Changing a nanobody against a KTSC domain-containing protein

Our target is a KTSC domain-containing protein from Acidobacteriota: MPSTVIAAMHYDAASHVLTIVYRGKRGVYHYFEVPPEEYAAFRAATSKGTYLNEIFKPKGYLFERQKASASG

Our starting nanobody, numbered sequentially along its chain, is: QVQLVESGGGLVQAGGSLRLSCTASGYTVSDNAHAWYRQAPGKERELVAAITKLGRISYADSVKGRFTISRDNTKNTVSLQMDSLKPEDTAVYYCNANLFDKDTGDLSSFWGQGTQVTVSS

A model of the two together, with the target as the first chain:
């Protein structure tokens, strides 16, 4: 079964912004100043949902929630 | 209840200095990420400085070398030292906190009401 938490993930290497699109109504989050090595580890994780909740979120990167798009 | 209160704004001559302070209650400053944003009339809010939970610090290019973000765990505050101020630094400055609840997985964002900084030539 695909991740129950993450619908899509995009990393902008020039700005070091990681964008996570969450499933459901949680929306789109931009995480700032994410090192390339963090994204590489996240992308390589066997479970993206586990990495997100147990490794990534606890590191406390600055984030902004983008207003939900008209996709719902 | 989470609250953020900014102080330290005011009127200053170009070349001068101000120190902004953001006093947090309801959570521990060192456990979370913080940022200072600013917004001038008619302009979009912009990120000025940030400090993550692990202590990574970043600045907007326009303020590098002039502004210094710091946190004080004893006073539970986040500060922005602003040196060599320019008229273009004139804005309302907002303290922001990004909280993670490890029990629920929830992310939350909290903002102060803002403090005015005015730099005259």
């Amino acid at each position: 079964m695909p991740s129950t938490v993450i619908a899509a993930m995009h990393y902008d290497a020039a700005s070091h912004v990681l964008t996570i699109v969450y499933r459901g109504k949680r929306g789109v989050y931009h995480y700032f100043e994410v090192p390339p090595e963090e994204y590489a580890a996240f992308r390589a994780a066997t479970s993206k949902g586990t990495y997100l909740n147990e490794i990534f979120k606890p590191k406390g990167y600055l984030f902004e929630r983008q207003k939900a798009s008209a996709s719902g | 209840q989470v609250q953020l209160v900014e102080s330290g704004g005011g009127l200053v001559q170009a070349g001068g200095s101000l120190r902004l302070s953001c006093t947090a209650s309801g959570y521990t400053v060192s456990d979370n990420a913080h940022a200072w944003y600013r917004q001038a009339p008619g302009k979009e809010r912009e990120l000025v400085a940030a400090i993550t939970k692990l202590g990574r610090i970043s600045y907007a290019d326009s303020v590098k070398g002039r502004f210094t973000i710091s946190r004080d765990n004893t006073k539970n505050t986040v500060s922005l030292q602003m040196d060599s101020l320019k008229p273009e630094d004139t804005a309302v400055y907002y303290c922001n906190a990004n909280l993670f609840d490890k029990d629920t997985g929830d992310l939350s964002s909290f903002w102060g009401q803002g403090t005015q900084v005015t730099v005259s030539s």

Every structure and binding outcome here comes from a prediction model, and none has been measured.

We begin with A33L/L107H/S108A. The binder's Ala33, in CDR1, rests against the target's Leu62. In CDR3, Leu107 lies against the target's Tyr29, Tyr31, Lys57 and Phe63, while Ser108 grazes Phe63. Provided these changes are present, the binder's predicted hold loosens greatly. No reliable pose emerges, so we can only guess that leucine crowds Leu62 or histidine suits the aromatic patch poorly. The starting design remains the incumbent, our best so far.

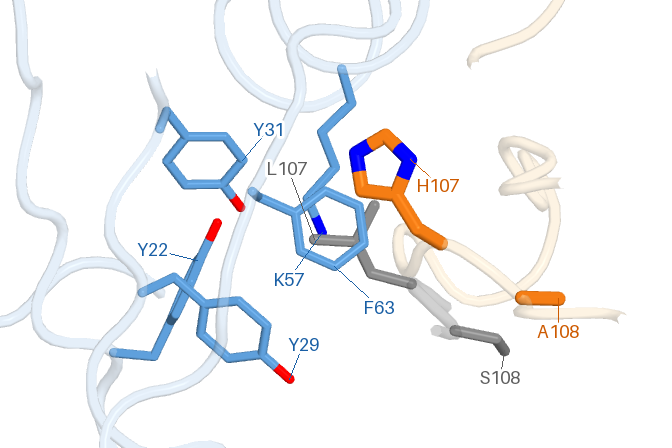
L107H and S108A near the target's Tyr29, Tyr31 and Phe63, with old side chains gray, new ones orange and target residues blue. Throughout, dashed lines are the polar contacts of just the one model drawn; only those that persist from model to model count as bonds in the text.

Next comes H34K/G105N/L107H. The binder's His34 skims the target's Leu62, the backbone of Gly105 hydrogen-bonds to the target's Lys57, and Leu107 is again replaced. The predicted effect on the hold: looser. Again the placement is uncertain. Histidine at 107 is common to both variants, which makes it a suspect, though it never appears alone.

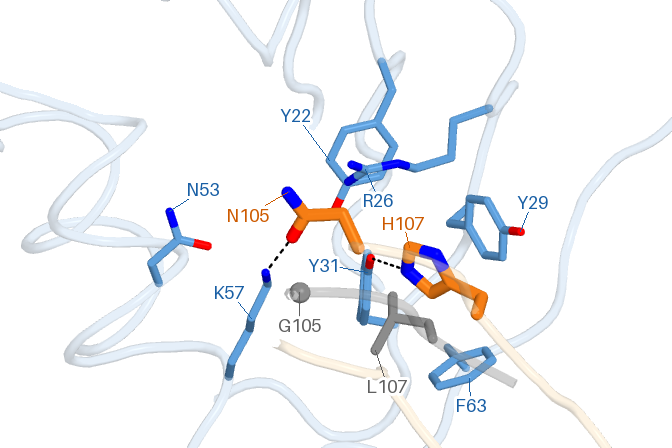
L107H and G105N beside the target's Tyr29, Tyr31, Asn53 and Lys57.

In T52Y/L99F/S108T, the binder's Thr52, in CDR2, lightly touches the target's loop from Gly60 to Leu62, while Leu99 and Ser108 brush the target's Phe63. These changes are expected to lower affinity sharply. All three add bulk, perhaps more than there is room for, but we have no dependable structure to check.

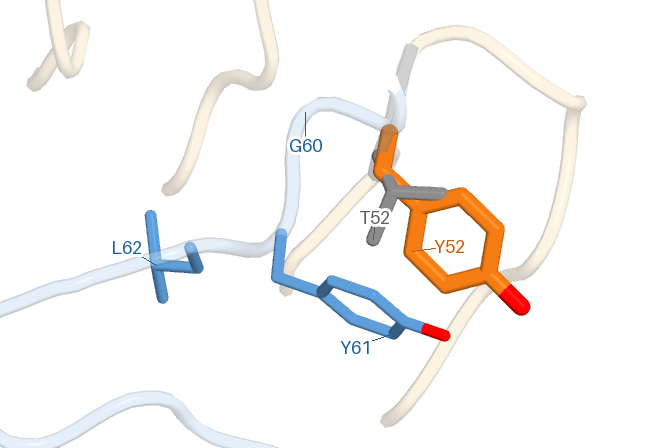
T52Y, overlaid on the incumbent's pose, by the target's Gly60, Tyr61 and Leu62.

Now take H34N/S58T/N98Q. Besides His34, this alters Ser58 in CDR2, which rests on the target's Glu33, and Asn98 in CDR3, which touches the target's Phe63 and hydrogen-bonds to its backbone. The predicted outcome for binding is a decline. The pose is doubtful, but glutamine's extra length may be awkward so near the target's main chain.

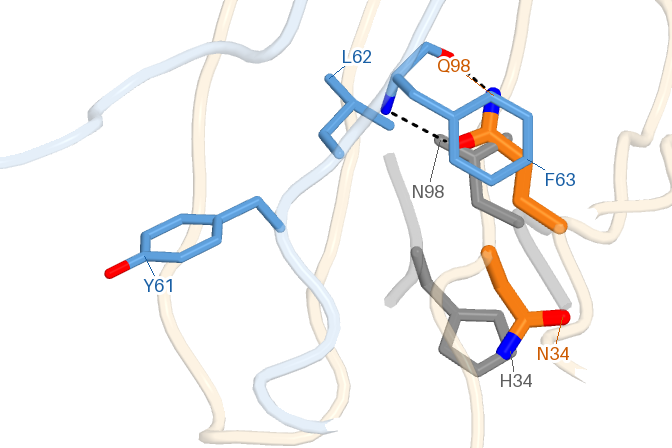
N98Q and H34N near the target's Tyr61, Leu62 and Phe63.

H34W/T52H/S108L replaces three binder residues that only skim the target, along its stretch from Gly60 to Phe63. With these in place, the modelled hold loosens. No trustworthy complex forms. Each replacement is larger, so crowding is plausible: a light contact need not mean spare room.

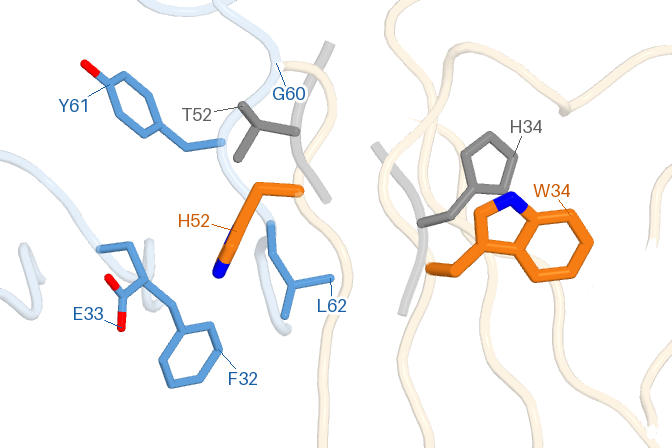
T52H and H34W with the target's Phe32, Glu33 and Gly60 to Leu62.

The change N98S shortens the binder side chain that bonds to the backbone of the target's Phe63. The predicted effect on the hold: much tighter. Serine keeps that hydrogen bond and lies against both Leu62 and Phe63. Elsewhere, the binder's Ala33 reaches the target's Tyr61, and Ser58 gains a hydrogen bond to the target's Glu33. A smaller polar residue probably lets the surfaces settle together while still satisfying the backbone. This becomes the incumbent.

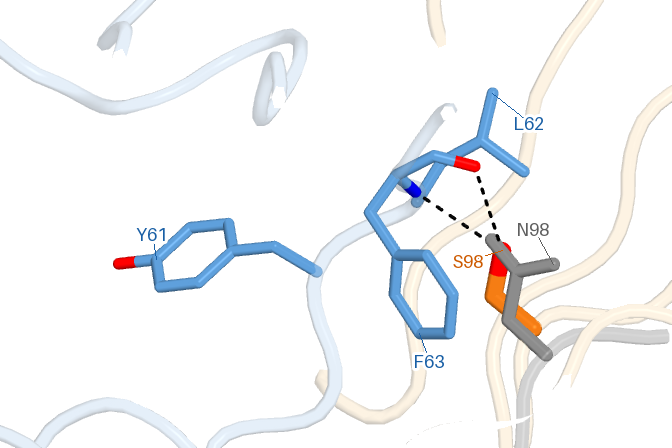
N98S beside the target's Tyr61, Leu62 and Phe63.

G105K adds a side chain where the binder has only a backbone hydrogen bond to the target's Lys57. It is expected to leave affinity about the same. The bond survives, and the lysine meets the target's helix, touching Asn53 and forming a salt bridge with Glu54. Exposed salt bridges often gain little, since water already satisfies both charges, and that may apply here. We keep the incumbent.

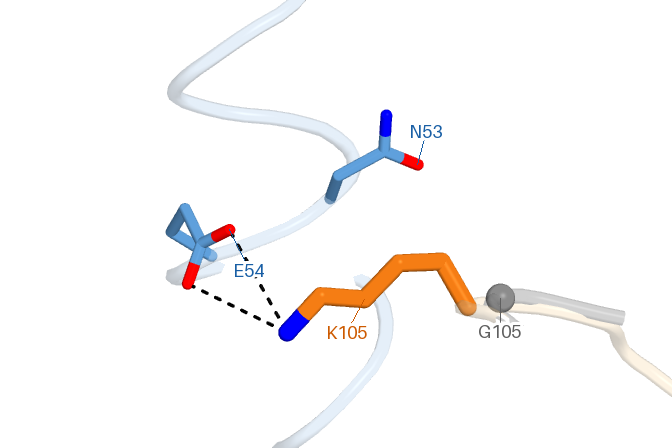
G105K with the target's Asn53 and Glu54.

We turn to H34N/L54P/S98Q. The binder's His34 and Leu54 make glancing contact with the target's Leu62 and Lys59 respectively, and Ser98 holds the backbone of Phe63. The predicted outcome is a steep decline, with no credible pose. Glutamine may undo the close fit of serine, though proline could also distort CDR2.

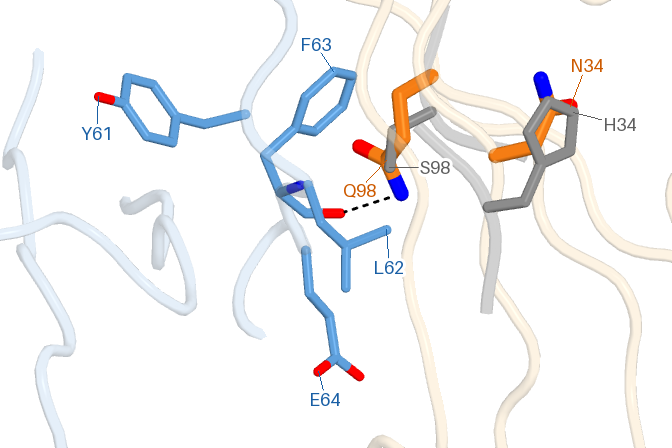
S98Q and H34N along the target's Tyr61 to Glu64.

G105K/L107E/S108D works entirely within CDR3, where Gly105 bonds to the target's Lys57, Leu107 covers the aromatic patch, and Ser108 grazes Phe63. Provided these changes are present, the predicted hold tightens. Lys105 again pairs with the target's Glu54. Glu107 still lies against Tyr31, Lys57 and Phe63, and adds a hydrogen bond to Tyr31 and, through its backbone, to Tyr29. Asp108 makes little contact, and the recent gains at Ala33 and Ser58 disappear. Glutamate plausibly suits a patch offering a tyrosine hydroxyl and a positive lysine, but we cannot separate its contribution. All three changes pass into the new incumbent.

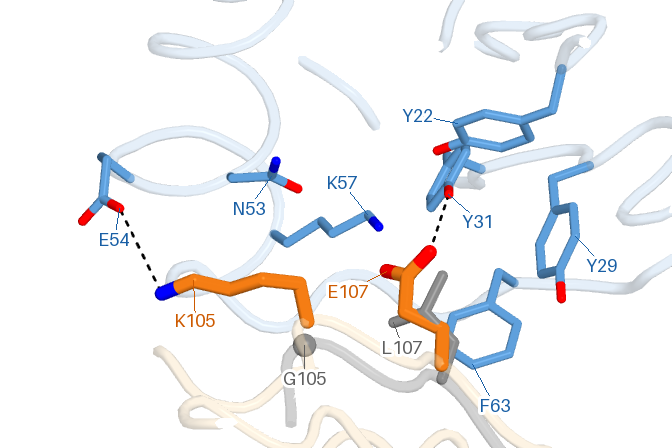
L107E and G105K among the target's Tyr29, Tyr31, Glu54, Lys57 and Phe63.

Consider H34N/S98Q/E107L. It alters His34 at the edge of the target's Leu62, Ser98 against Leu62 and Phe63, and Glu107 with its bonds to the target's tyrosines. The predicted effect on the hold: much looser. Asn34 has no steady contact, and Leu107 loses those bonds. Gln98 still bonds to Phe63, yet it and the binder's Ala33 and Ala35 all lose touch with Leu62. The longer side chain may be propping the surfaces apart.

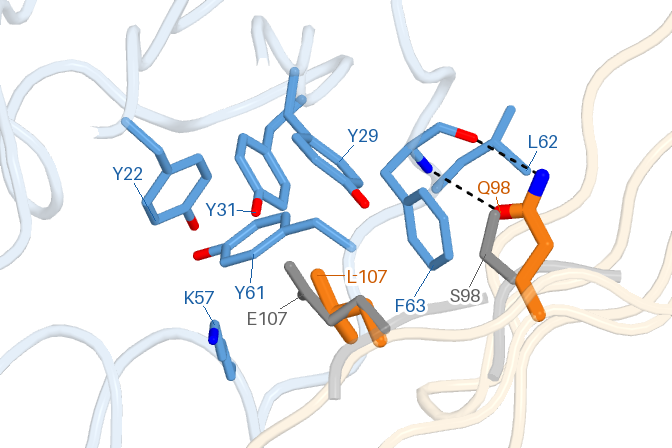
E107L and S98Q with the target's Tyr29, Tyr31, Leu62 and Phe63.

T52D puts a charge where the binder's threonine skims the target's Gly60 to Leu62. It is expected to leave affinity essentially intact. Aspartate, similar in size, touches that loop just as lightly, which probably explains the indifference. The incumbent stays.

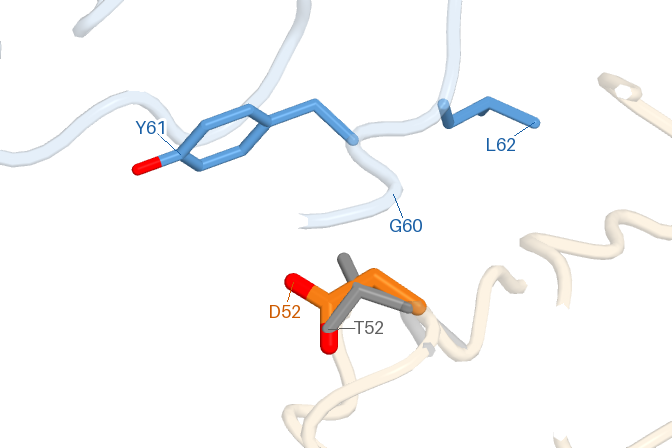
T52D by the target's Gly60, Tyr61 and Leu62.

With S98Q/L99I/E107L, we revisit the binder's contacts with the target's Phe63 backbone and tyrosines, and also alter Leu99, which brushes Phe63. The predicted outcome is a large decline. Ile99 has no lasting contact, and Leu107 again lacks glutamate's hydrogen bonds. Gln98 keeps serine's contacts, but Ala33 and Ala35 leave the target's Leu62, and the binder's Lys53 loses its backbone bond to Gly60. So a residue can keep its own contacts while the surrounding fit deteriorates.

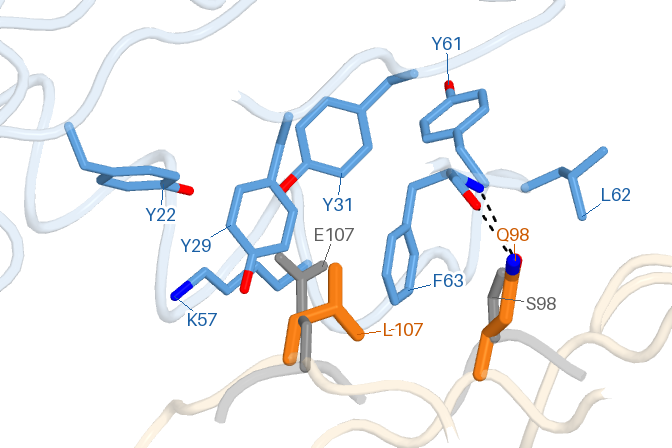
E107L and S98Q near the target's Tyr31, Lys57, Leu62 and Phe63.

Next is R56K/S98L/F100M. The binder's Arg56, in CDR2, grazes the target's Glu33 and Pro35, Ser98 bonds to Phe63, and Phe100 in CDR3 lies on the target's Lys57 and Pro58. With these changes, the modelled hold loosens greatly. Lys56 gains a salt bridge to Glu33, but Leu98 cannot make serine's hydrogen bond, and Met100 misses Pro58. Both CDR1 alanines again leave Leu62, and the framework's Tyr37 loses its bond to the target's Glu64. Bulk at 98 is once more a likely contributor.

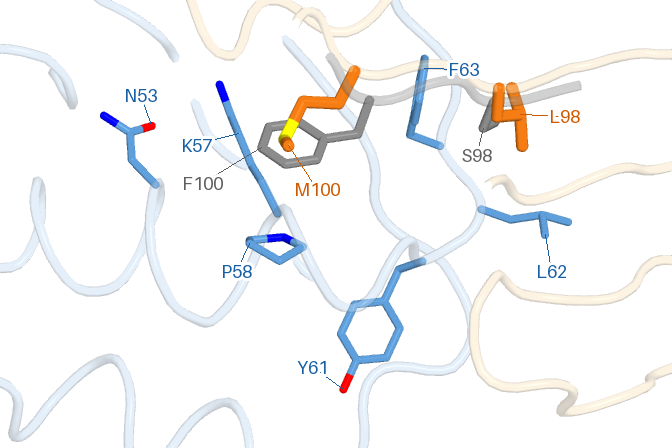
S98L and F100M with the target's Lys57, Pro58, Leu62 and Phe63.

K53R/E107K/S109R involves the binder's Lys53, in CDR2, which hydrogen-bonds to the backbone of the target's Pro58, lies along Lys59 and Gly60, and pairs main chains with Gly60. Glu107 bonds to the target's tyrosines, and Ser109 brushes Phe63. The predicted effect on the hold: far looser, with no convincing pose. Added positive charge near the target's Lys57 may be unwelcome, and arginine may not reproduce the fit of lysine.

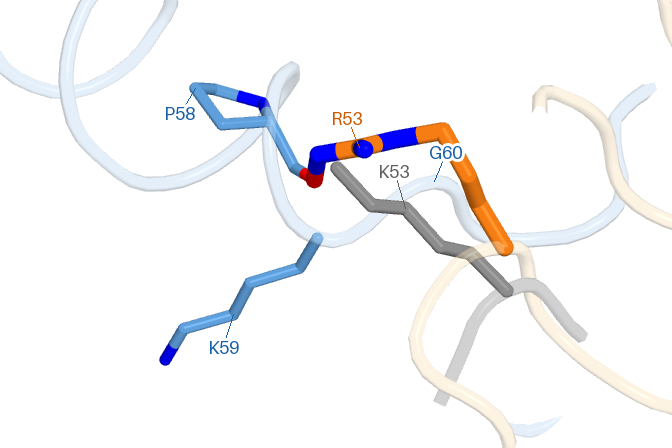
K53R beside the target's Pro58, Lys59 and Gly60.

K53T/S98D/F100E replaces the binder residues that engage the target's Pro58 to Gly60, its Phe63 backbone, and its Lys57 and Pro58. It is expected to lower affinity severely. We get no secure placement, but threonine lacks lysine's reach, aspartate may be costly to bury, and glutamate gives up the aromatic ring.

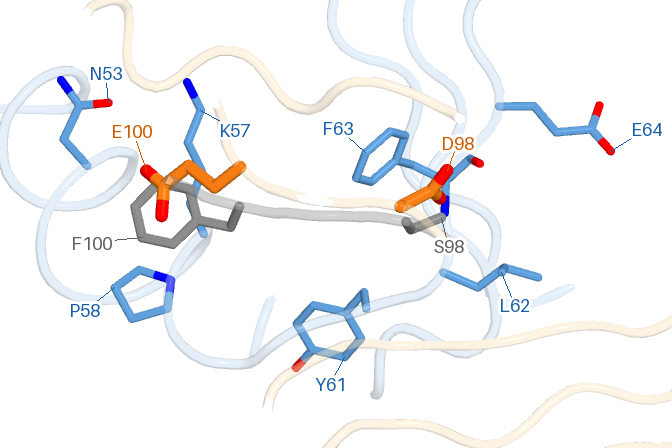
S98D and F100E, overlaid on the incumbent's pose, near the target's Lys57, Pro58 and Phe63.

R56M removes the binder's positive charge at the fringe of the target's Glu33 and Pro35. The predicted outcome is no appreciable change. Methionine makes no steady contact, suggesting that arginine contributes little here. The incumbent is retained.

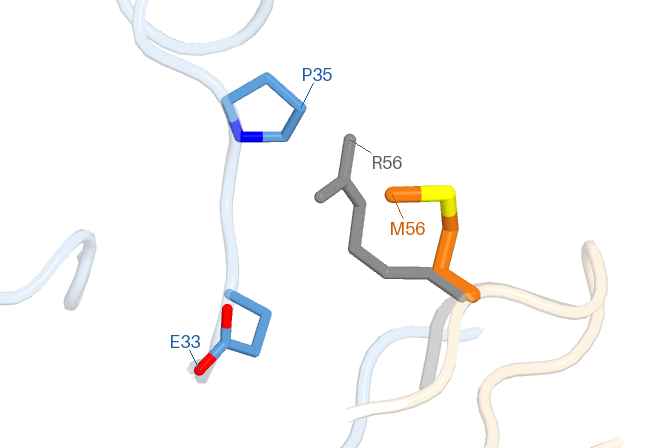
R56M near the target's Glu33 and Pro35.

In K53Y/L54W/F100P, the binder gives up Lys53 on the target's Pro58 to Gly60, Leu54 at the edge of Lys59, and Phe100 on Lys57 and Pro58. Provided these changes are present, the predicted hold is far weaker. The pose is unresolved. Large rings might crowd the end of the target's helix, while proline might reshape CDR3.

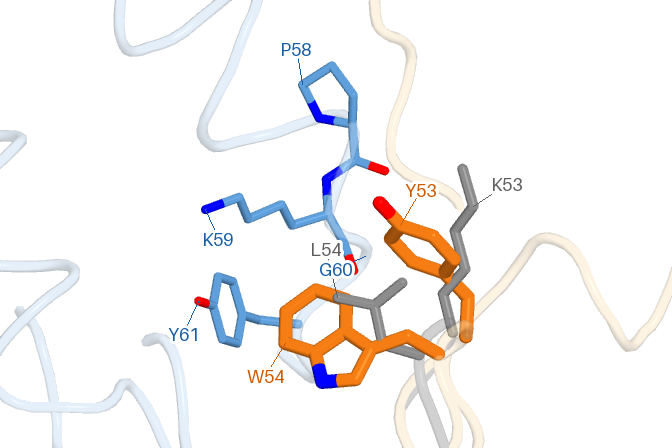
K53Y and L54W, overlaid on the incumbent's pose, by the target's Pro58 to Tyr61.

T52D/L54M/R56M alters three light CDR2 contacts: Thr52 by the target's Gly60 to Leu62, Leu54 by Lys59, and Arg56 by Glu33 and Pro35. The predicted effect on the hold: tighter. Asp52 now rests on Tyr61, Met54 on Lys59 and Tyr61, and Met56 on Glu33. T52D and R56M each did little alone, so flexible Met54 may be the key, or the three may cooperate. All are carried forward.

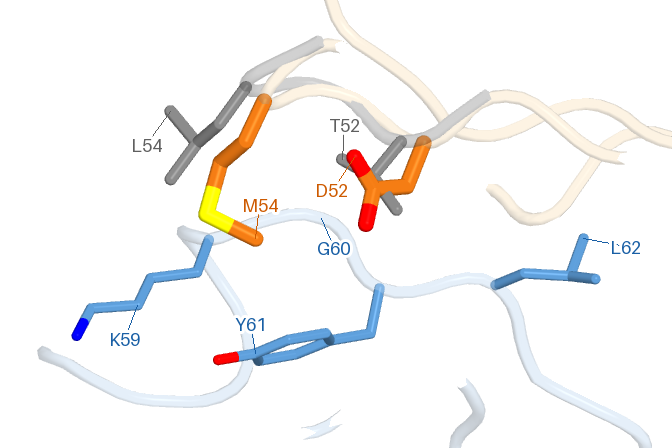
T52D and L54M with the target's Lys59, Gly60, Tyr61 and Leu62.

That variant is our best overall, with a confidently modelled interface and far better predicted binding than the start. It carries T52D/L54M/R56M/N98S/G105K/L107E/S108D: QVQLVESGGGLVQAGGSLRLSCTASGYTVSDNAHAWYRQAPGKERELVAAIDKMGMISYADSVKGRFTISRDNTKNTVSLQMDSLKPEDTAVYYCNASLFDKDTKDEDSFWGQGTQVTVSS

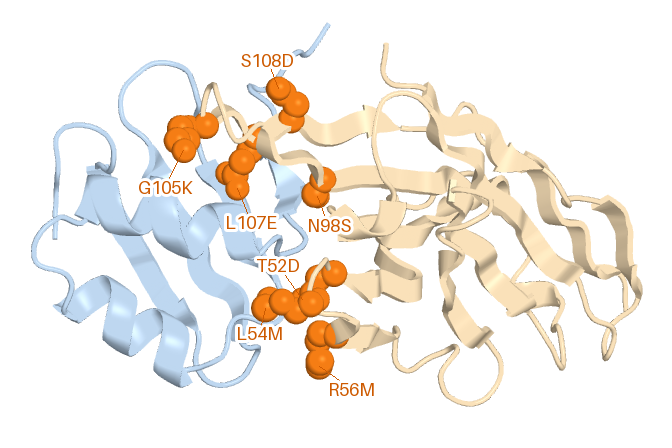
The final complex, target pale blue and binder pale orange, with side chains that differ from the start as orange spheres.

So what does this target want? The predictions favor a close fit around its Leu62 and Phe63. The clearest preference is for small, hydrogen-bonding serine at binder position 98, with Ala33, Ala35 and framework Leu47 against Leu62, and Tyr37 bonding to Glu64. They also favor keeping the binder's Lys53 and Phe100 at the target's Pro58, although neither was changed alone.

Around that center, the favored CDR3 has Glu107 bonding to the target's Tyr31, with Lys105 and Asp106 forming salt bridges to Glu54 and Arg26. The favored CDR2 has Asp52 and Met54 against the target's Tyr61, and Met56 against Glu33. These preferences rest on combined changes. The predictions argue against glutamine, leucine or aspartate at 98, rings at 52, histidine or lysine at 107, and proline at 54 or 100, again always tested in company. Above all, they favor preserving the central fit, since new salt bridges at the edge do not appear to make up for losing it.